Client: The target is ribose 5-phosphate isomerase B from Oscillibacter sp.

Target sequence: MVLKIVVGSEHAGAEYRAQLVRDLRDRGMDVTEICENEMLQGYPAVAEAAARLVTAGKAELGILICGTGIGMCMAAGKVPGIRAALCTDSYMGKMARRHNNANMLVFGSRVIGYANMVDILDTFLTETYEGGRHDARLAALREVESRYSKQ

Starting minibinder: MTPKELRKELKKIIKELKKIAKKANKEDRKDLEDLIKNIESTVNGSTDETLTFNLPAIAVYLVEASLIDLSPKVKKKLSKIIQRFAKLFKER

The predicted pose of the binder on its target:
């Protein structure tokens, strides 16, 4: 069974994205790469394309990289069904999996080093969603989303 | 480009997508047809005022279509259609 990941970036995250895609593919993962192009201009379009692959079941995890991660995280969060976590350390990566069942991770290439980003990702990948009391909280999160998505 | 001209070009693209879906194997045809329906619904659901705004949604569906493991012949045809769509971004 091969883990399917989509990795997207705009120009500030492009070096991290390119290196991460190589490293993940070397580890045997099925990696889809999303870059800015004539059809996908700016971080919102890149984030939307990556998020769509996650919600459509074409990727099990999305990874977004920009300068700070803030814009990418906001954009991904606009797509129904996305639980995007902006992470700066391994504790955030651990809890993004355990408590929040994140399906997208977001990083800032101007905020963290590449090795730290990989450590966060590896921590996230080794952890398991805890379920239990967190299921009710995620259901409440979906209710908030549902109430405002029709507009 | 006017919204009317843009809509006309998008309808041509949808026609071509439907043609290549018929050339795909049975499994891939289903996936392509579902994506084409989403594209068609986006175009038909767009007003002249919202059509350009919704082009990125169509781009996302085309990216998803390009990830289907299609035969080399069908992949080549799809790539040409995607290039035509990308030019609409330049001309909008």
């Amino acid at each position: 069974m091969v883990l399917k990941i989509v990795v997207g970036s705009e120009h500030a995250g492009a070096e991290y994205r390119a290196q991460l895609v190589r490293d993940l593919r070397d580890r045997g993962m099925d990696v889809t790469e999303i870059c800015e192009n004539e059809m996908l201009q700016g971080y919102p379009a890149v984030a939307e394309a990556a998020a769509r692959l996650v919600t459509a079941g074409k990727a099990e995890l999305g990874i977004l990289i920009c300068g700070t991660g803030i814009g990418m995280c906001m954009a991904a969060g606009k797509v129904p069904g996305i639980r995007a976590a902006l992470c700066t350390d391994s504790y955030m990566g651990k809890m993004a999996r355990r408590h929040n069942n994140a399906n997208m991770l977001v990083f800032g290439s101007r905020v963290i080093g590449y090795a730290n980003m990989v450590d966060i990702l590896d921590t996230f990948l080794t952890e398991t969603y805890e379920g239990g009391r967190h299921d009710a909280r995620l259901a409440a999160l979906r209710e908030v989303e549902s109430r405002y998505s029709k507009q | 480009m006017t919204p009317k001209e843009l809509r006309k070009e998008l309808k041509k693209i949808i026609k071509e997508l439907k043609k290549i879906a018929k050339k795909a194997n049975k499994e891939d045809r289903k996936d392509l047809e579902d994506l084409i329906k989403n594209i068609e619904s986006t175009v038909n659901g767009s007003t002249d005022e919202t059509l350009t705004f919704n082009l990125p949604a169509i781009a996302v569906y085309l990216v998803e279509a390009s990830l289907i493991d299609l035969s080399p012949k069908v992949k080549k045809k799809l790539s040409k259609i995607i290039q035509r769509f990308a030019k609409l971004f330049k001309e909008r």

Consultant: All structures and binding changes here are computed predictions, not experimental observations.

Client: What does E64K do in the binder's third helix?

Consultant: The calculation strongly disfavors it. E64 forms a salt bridge with target R52 and rests against L53, whereas the lysine variant has no reliable bound position. Putting a positive charge beside the arginine probably turns attraction into repulsion.

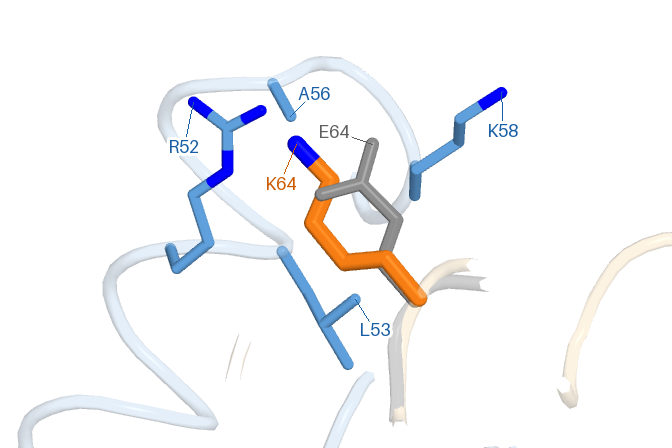
E64K overlaid on the earlier pose near target R52 and L53, with the old side chain gray, the new one orange and target residues blue. These views use one predicted model apiece and draw its polar contacts as dashes; the text counts only contacts that most of the models share.

Client: And Y61L, on the same helix?

Consultant: Computed binding goes up, so this becomes the best design so far. Leucine lies against target R52, as tyrosine does. Binder L62 and V63 now reach target M39, and E64 fits more closely against R52, though V60 loses that arginine. The smaller side chain may let the helix settle more snugly.

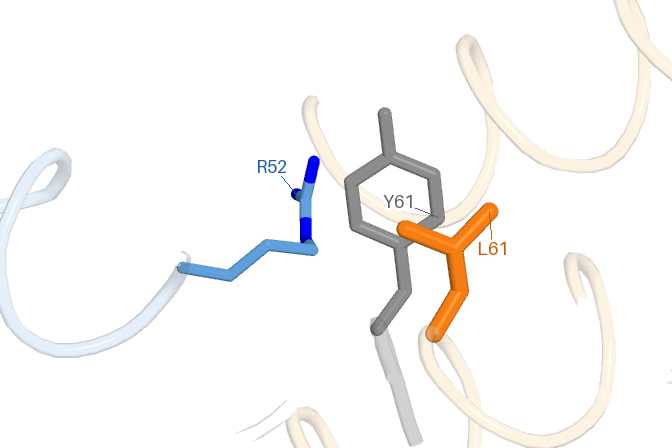
Y61L beside target R52.

Client: With L61 in place, what about P56M?

Consultant: It comes out behind in the prediction. Proline has no lasting contact with the target, and methionine reaches target A45, but binder L62 and V63 both lose M39. The added contact apparently fails to offset those losses.

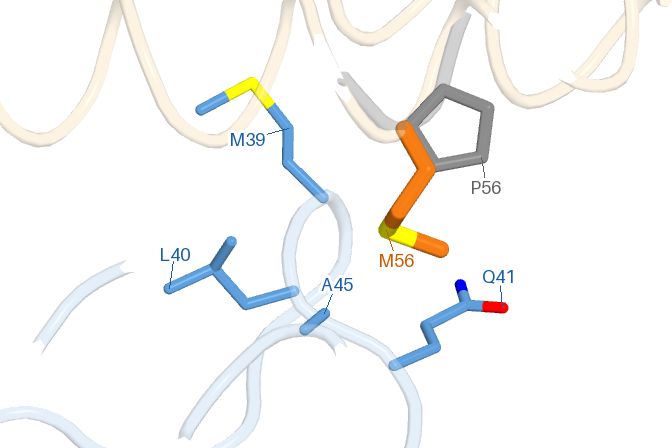
P56M near target M39, L40, Q41 and A45.

Client: How does F85Y fare in the fourth helix?

Consultant: That replacement is expected to hurt. Either ring touches target M39, but with tyrosine, binder L62 and V63 let go of it. A polar hydroxyl may sit poorly in the hydrophobic cluster around the methionine.

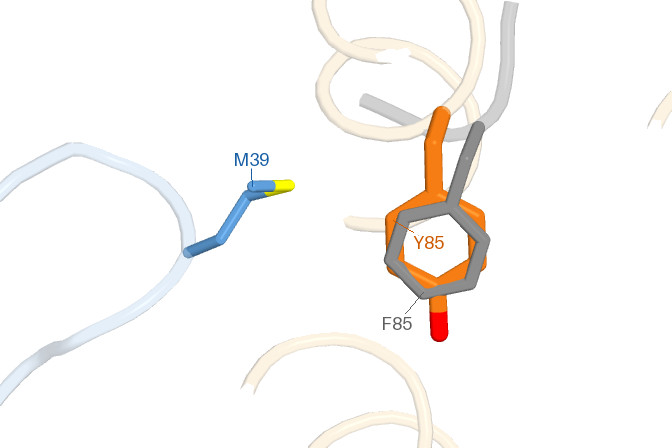
F85Y beside target M39.

Client: Suppose the next step is L61M?

Consultant: Computed binding goes down. Methionine still meets target R52, and binder V60 regains it, but E64 loses its close fit there while keeping the salt bridge. Leucine's shape may support that arrangement better than a flexible, unbranched chain.

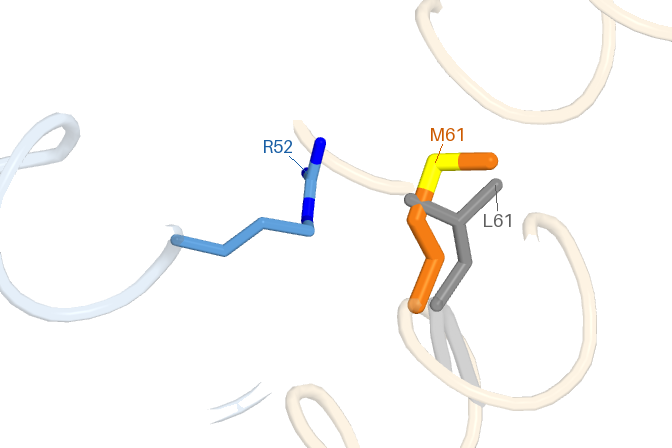
L61M beside target R52.

Client: What about V60L/L61I together?

Consultant: The pair falls far behind in the prediction. L60 covers target E48 and A49 as valine does, but I61 only grazes R52. Binder E64 loosens against R52, and L62 and F89 lose target M39, although I68 gains target K58. Isoleucine branches nearer the backbone and may reach R52 poorly, but this step cannot separate the two replacements.

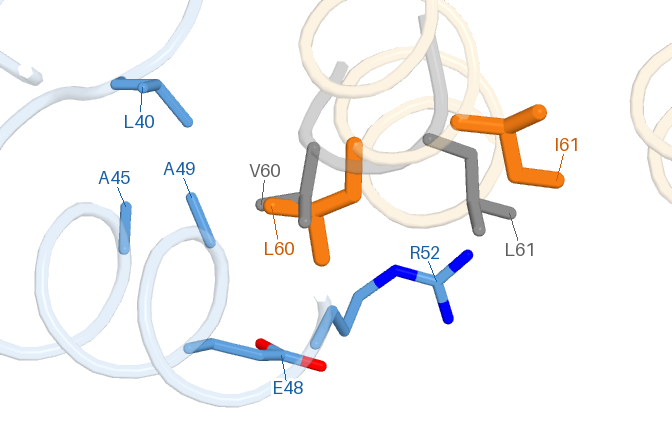
V60L/L61I near target L40, A45, E48, A49 and R52.

Client: And V63F?

Consultant: Computed binding is about unchanged, so valine stays. It touches target M39 and L40, while phenylalanine keeps L40 and exchanges M39 for I34 and A49. There seems to be room for a larger hydrophobic group, with no net benefit.

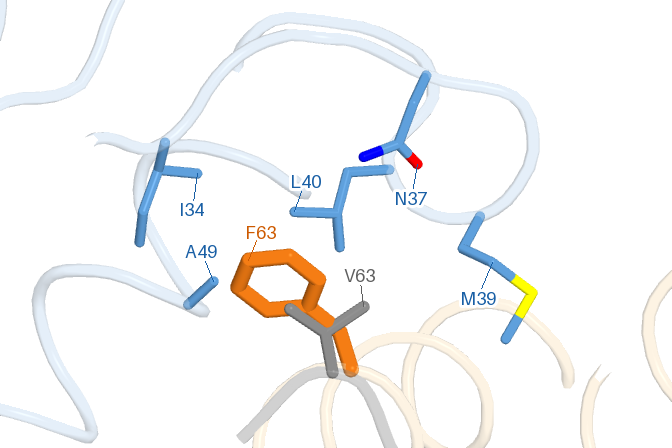
V63F among target I34, M39, L40 and A49.

Client: What happens with A86K in the fourth helix?

Consultant: The calculation favors it, and it joins L61 in the best design so far. Both side chains touch target M39, and binder V60 gains target L40. Lysine's hydrocarbon stem may cover the methionine while its positive tip complements the target's nearby E38, though no salt bridge appears at this step.

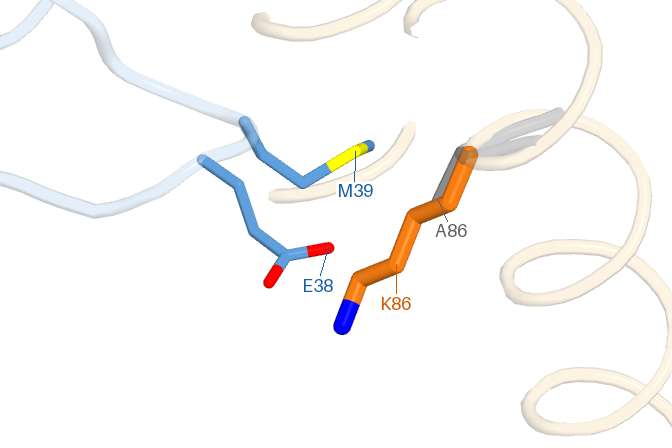
A86K beside target E38 and M39.

Client: From there, how does A59G/I82L do?

Consultant: It is expected to hurt a great deal. Binder A59 and I82 both touch target M39, but glycine hardly reaches it and leucine makes no persistent target contact. Binder L62 also loses M39, and L61 loses target R52. Glycine removes a methyl group and tends to weaken helices, while leucine reshapes the cluster, so either could be responsible.

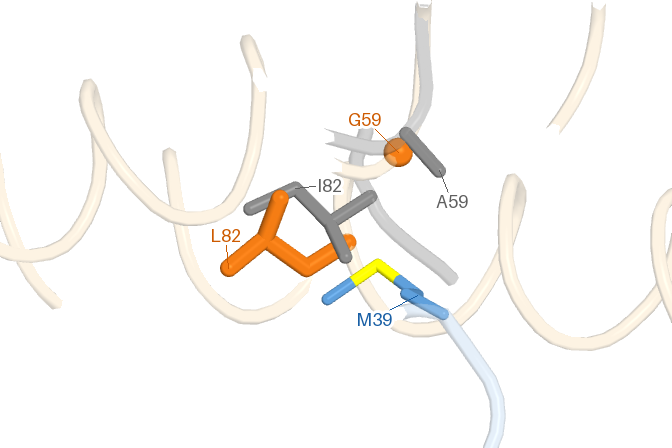
A59G/I82L around target M39.

Client: What about I20L, in the first helix?

Consultant: This one is disfavored by the calculation. Neither side chain has a steady hold on the target, yet binder V60 loses target L40. The effect may travel through the binder's fold, but the contacts do not establish a cause.

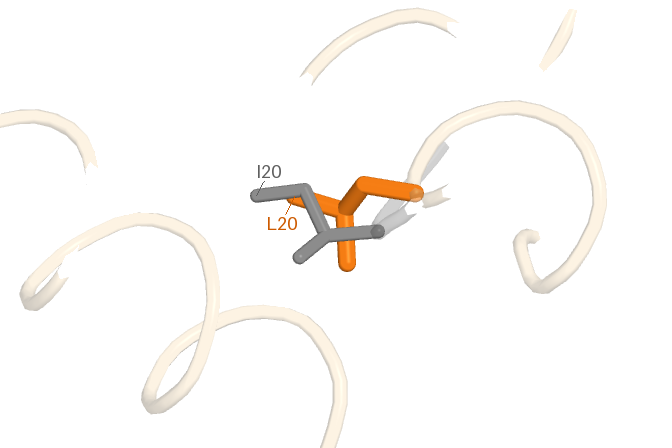
I20L, with no target residue close enough to show.

Client: And the combination P56M/L61I?

Consultant: Computed binding drops sharply. M56 reaches target Q41 and A45, which proline does not, but I61 scarcely meets R52, unlike leucine. Binder V60 loses target L40 and E64 loses L53, while binder L67 and I68 pick up target I34 and K58. Contact seems to move away from the middle of the third helix, with neither replacement singled out.

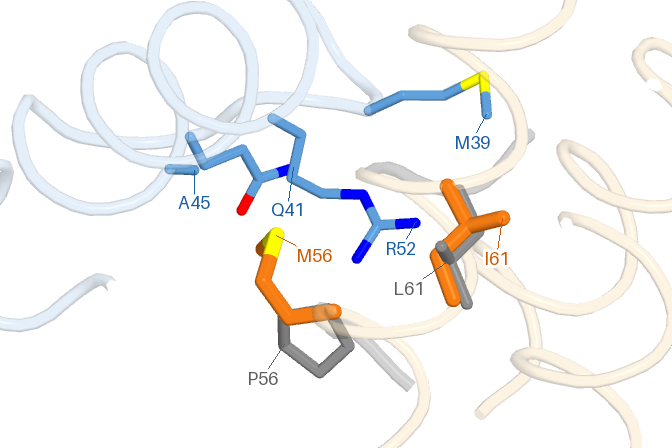
P56M/L61I near target M39, Q41, A45 and R52.

Client: What does P56M do alone, now that K86 is present?

Consultant: It comes out far behind in the prediction. Methionine again reaches target Q41 and A45, while binder V60 loses target L40 and V63 loses M39. In these surroundings it may disturb its neighbors' fit. The previous step's drop therefore need not come from L61I.

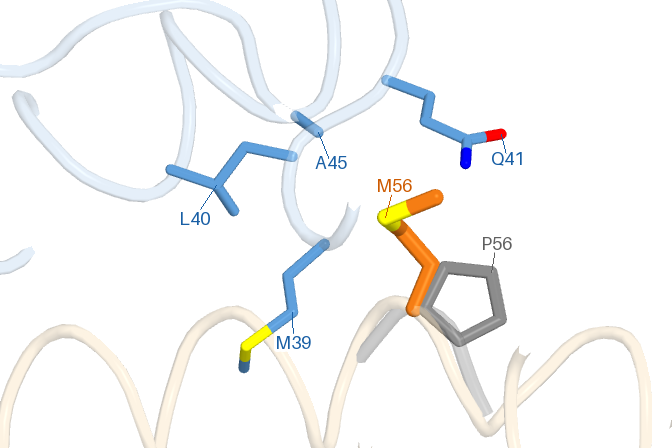
P56M near target M39, L40, Q41 and A45.

Client: How about I68P, in the loop after the third helix?

Consultant: The calculation disfavors it heavily. Neither residue holds the target directly, but the binder shifts position. Its D31 loses a salt bridge with target K58, V60 loses L40 and L61 loses R52, although its F89 gains target E38. Proline's constrained backbone may distort the loop.

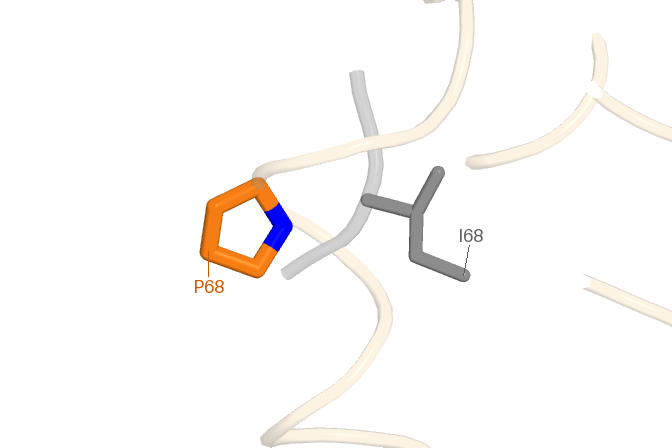
I68P with the old binder overlaid on the new pose and no target residue close enough to show.

Client: And E64V?

Consultant: The prediction is roughly level, and E64 is retained. Valine gives up the salt bridge and target L53, lying against A49 and R52 instead. Binder D34 now forms a salt bridge with R52, which may compensate. Binder L67 and I68 gain target I34 and K58, while I82 loses M39. Position 64 thus seems to tolerate a neutral side chain far better than a positive one.

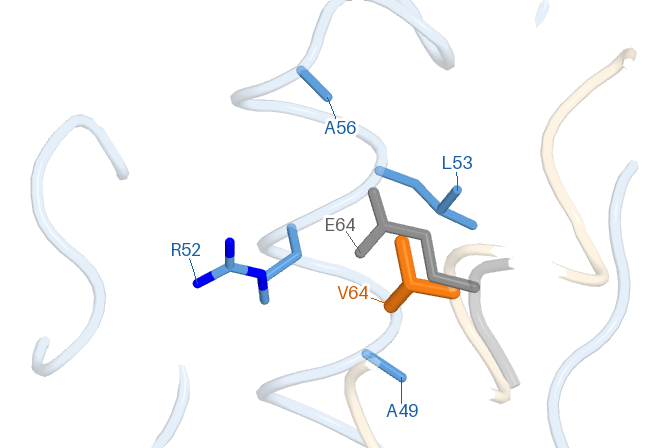
E64V near target A49, R52, L53 and A56.

Client: What does L62D do?

Consultant: Computed binding falls steeply. L62 rests on target M39, and with aspartate the model finds no dependable way for the binder to sit. Burying a charge in this hydrophobic cluster is probably costly.

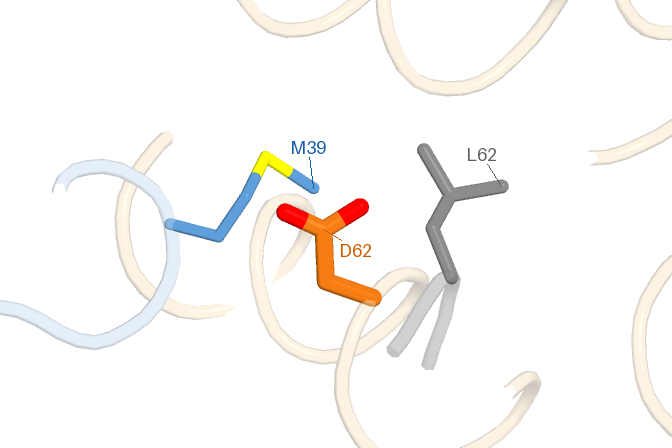
L62D overlaid on the earlier pose beside target M39.

Client: And P56M/F89L?

Consultant: The pair comes out ahead in the prediction and is carried forward. Unlike proline, M56 lies against target L40, Q41 and A45. L89 keeps phenylalanine's contact with target M39, and binder R92 gains a hydrogen bond to Q41. Since P56M alone is disfavored on this same design, F89L makes the difference, perhaps by leaving room for the methionine to settle. F89L is untested alone, so whether M56 adds anything is unknown.

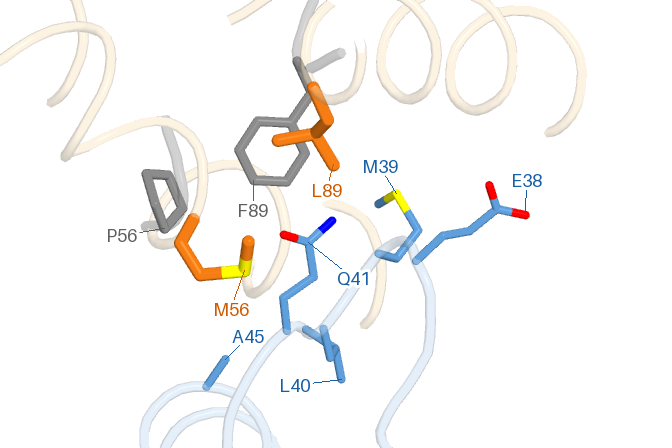
P56M/F89L near target E38, M39, L40, Q41 and A45.

Client: Which design is best overall?

Consultant: The one carrying P56M/Y61L/A86K/F89L, whose predicted binding is far better than the start's, with a confidently modelled interface.

Final sequence: MTPKELRKELKKIIKELKKIAKKANKEDRKDLEDLIKNIESTVNGSTDETLTFNLMAIAVLLVEASLIDLSPKVKKKLSKIIQRFKKLLKER

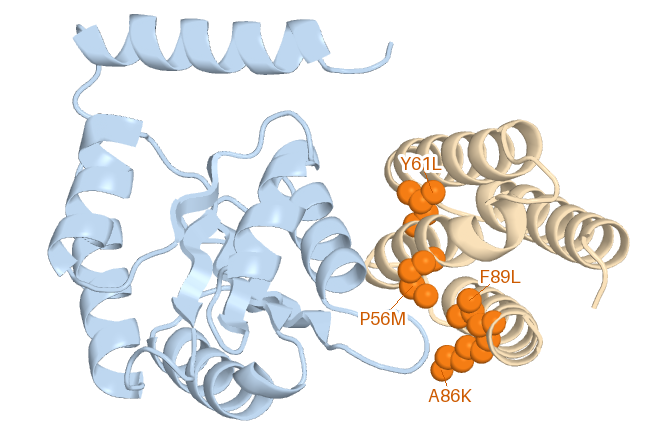
The final complex, with the target pale blue, the binder pale orange and side chains that differ from the start as orange spheres.

Client: So what does this target want from a binder?

Consultant: The predictions favor a hydrophobic cradle for target M39, built from binder A59, L62, V63, I82, F85, L89 and the stem of K86. Binder V60 covers target L40, A45, E48 and A49, while L67 covers T32 and L53. Against target R52, leucine is preferred at binder position 61, with glutamate or valine at 64. Around the edge of the final model, binder K86 and K90 pair with target E38, binder D31 with K58, and binder R92 with Q41.

The predictions argue against lysine at binder position 64, aspartate at 62, tyrosine at 85, proline at 68 and leucine at 20, and against the pairs A59G/I82L and V60L/L61I. Methionine at 56 is favored only alongside L89, and extra contacts generally bring no computed gain when the hold on target M39 and L40 loosens.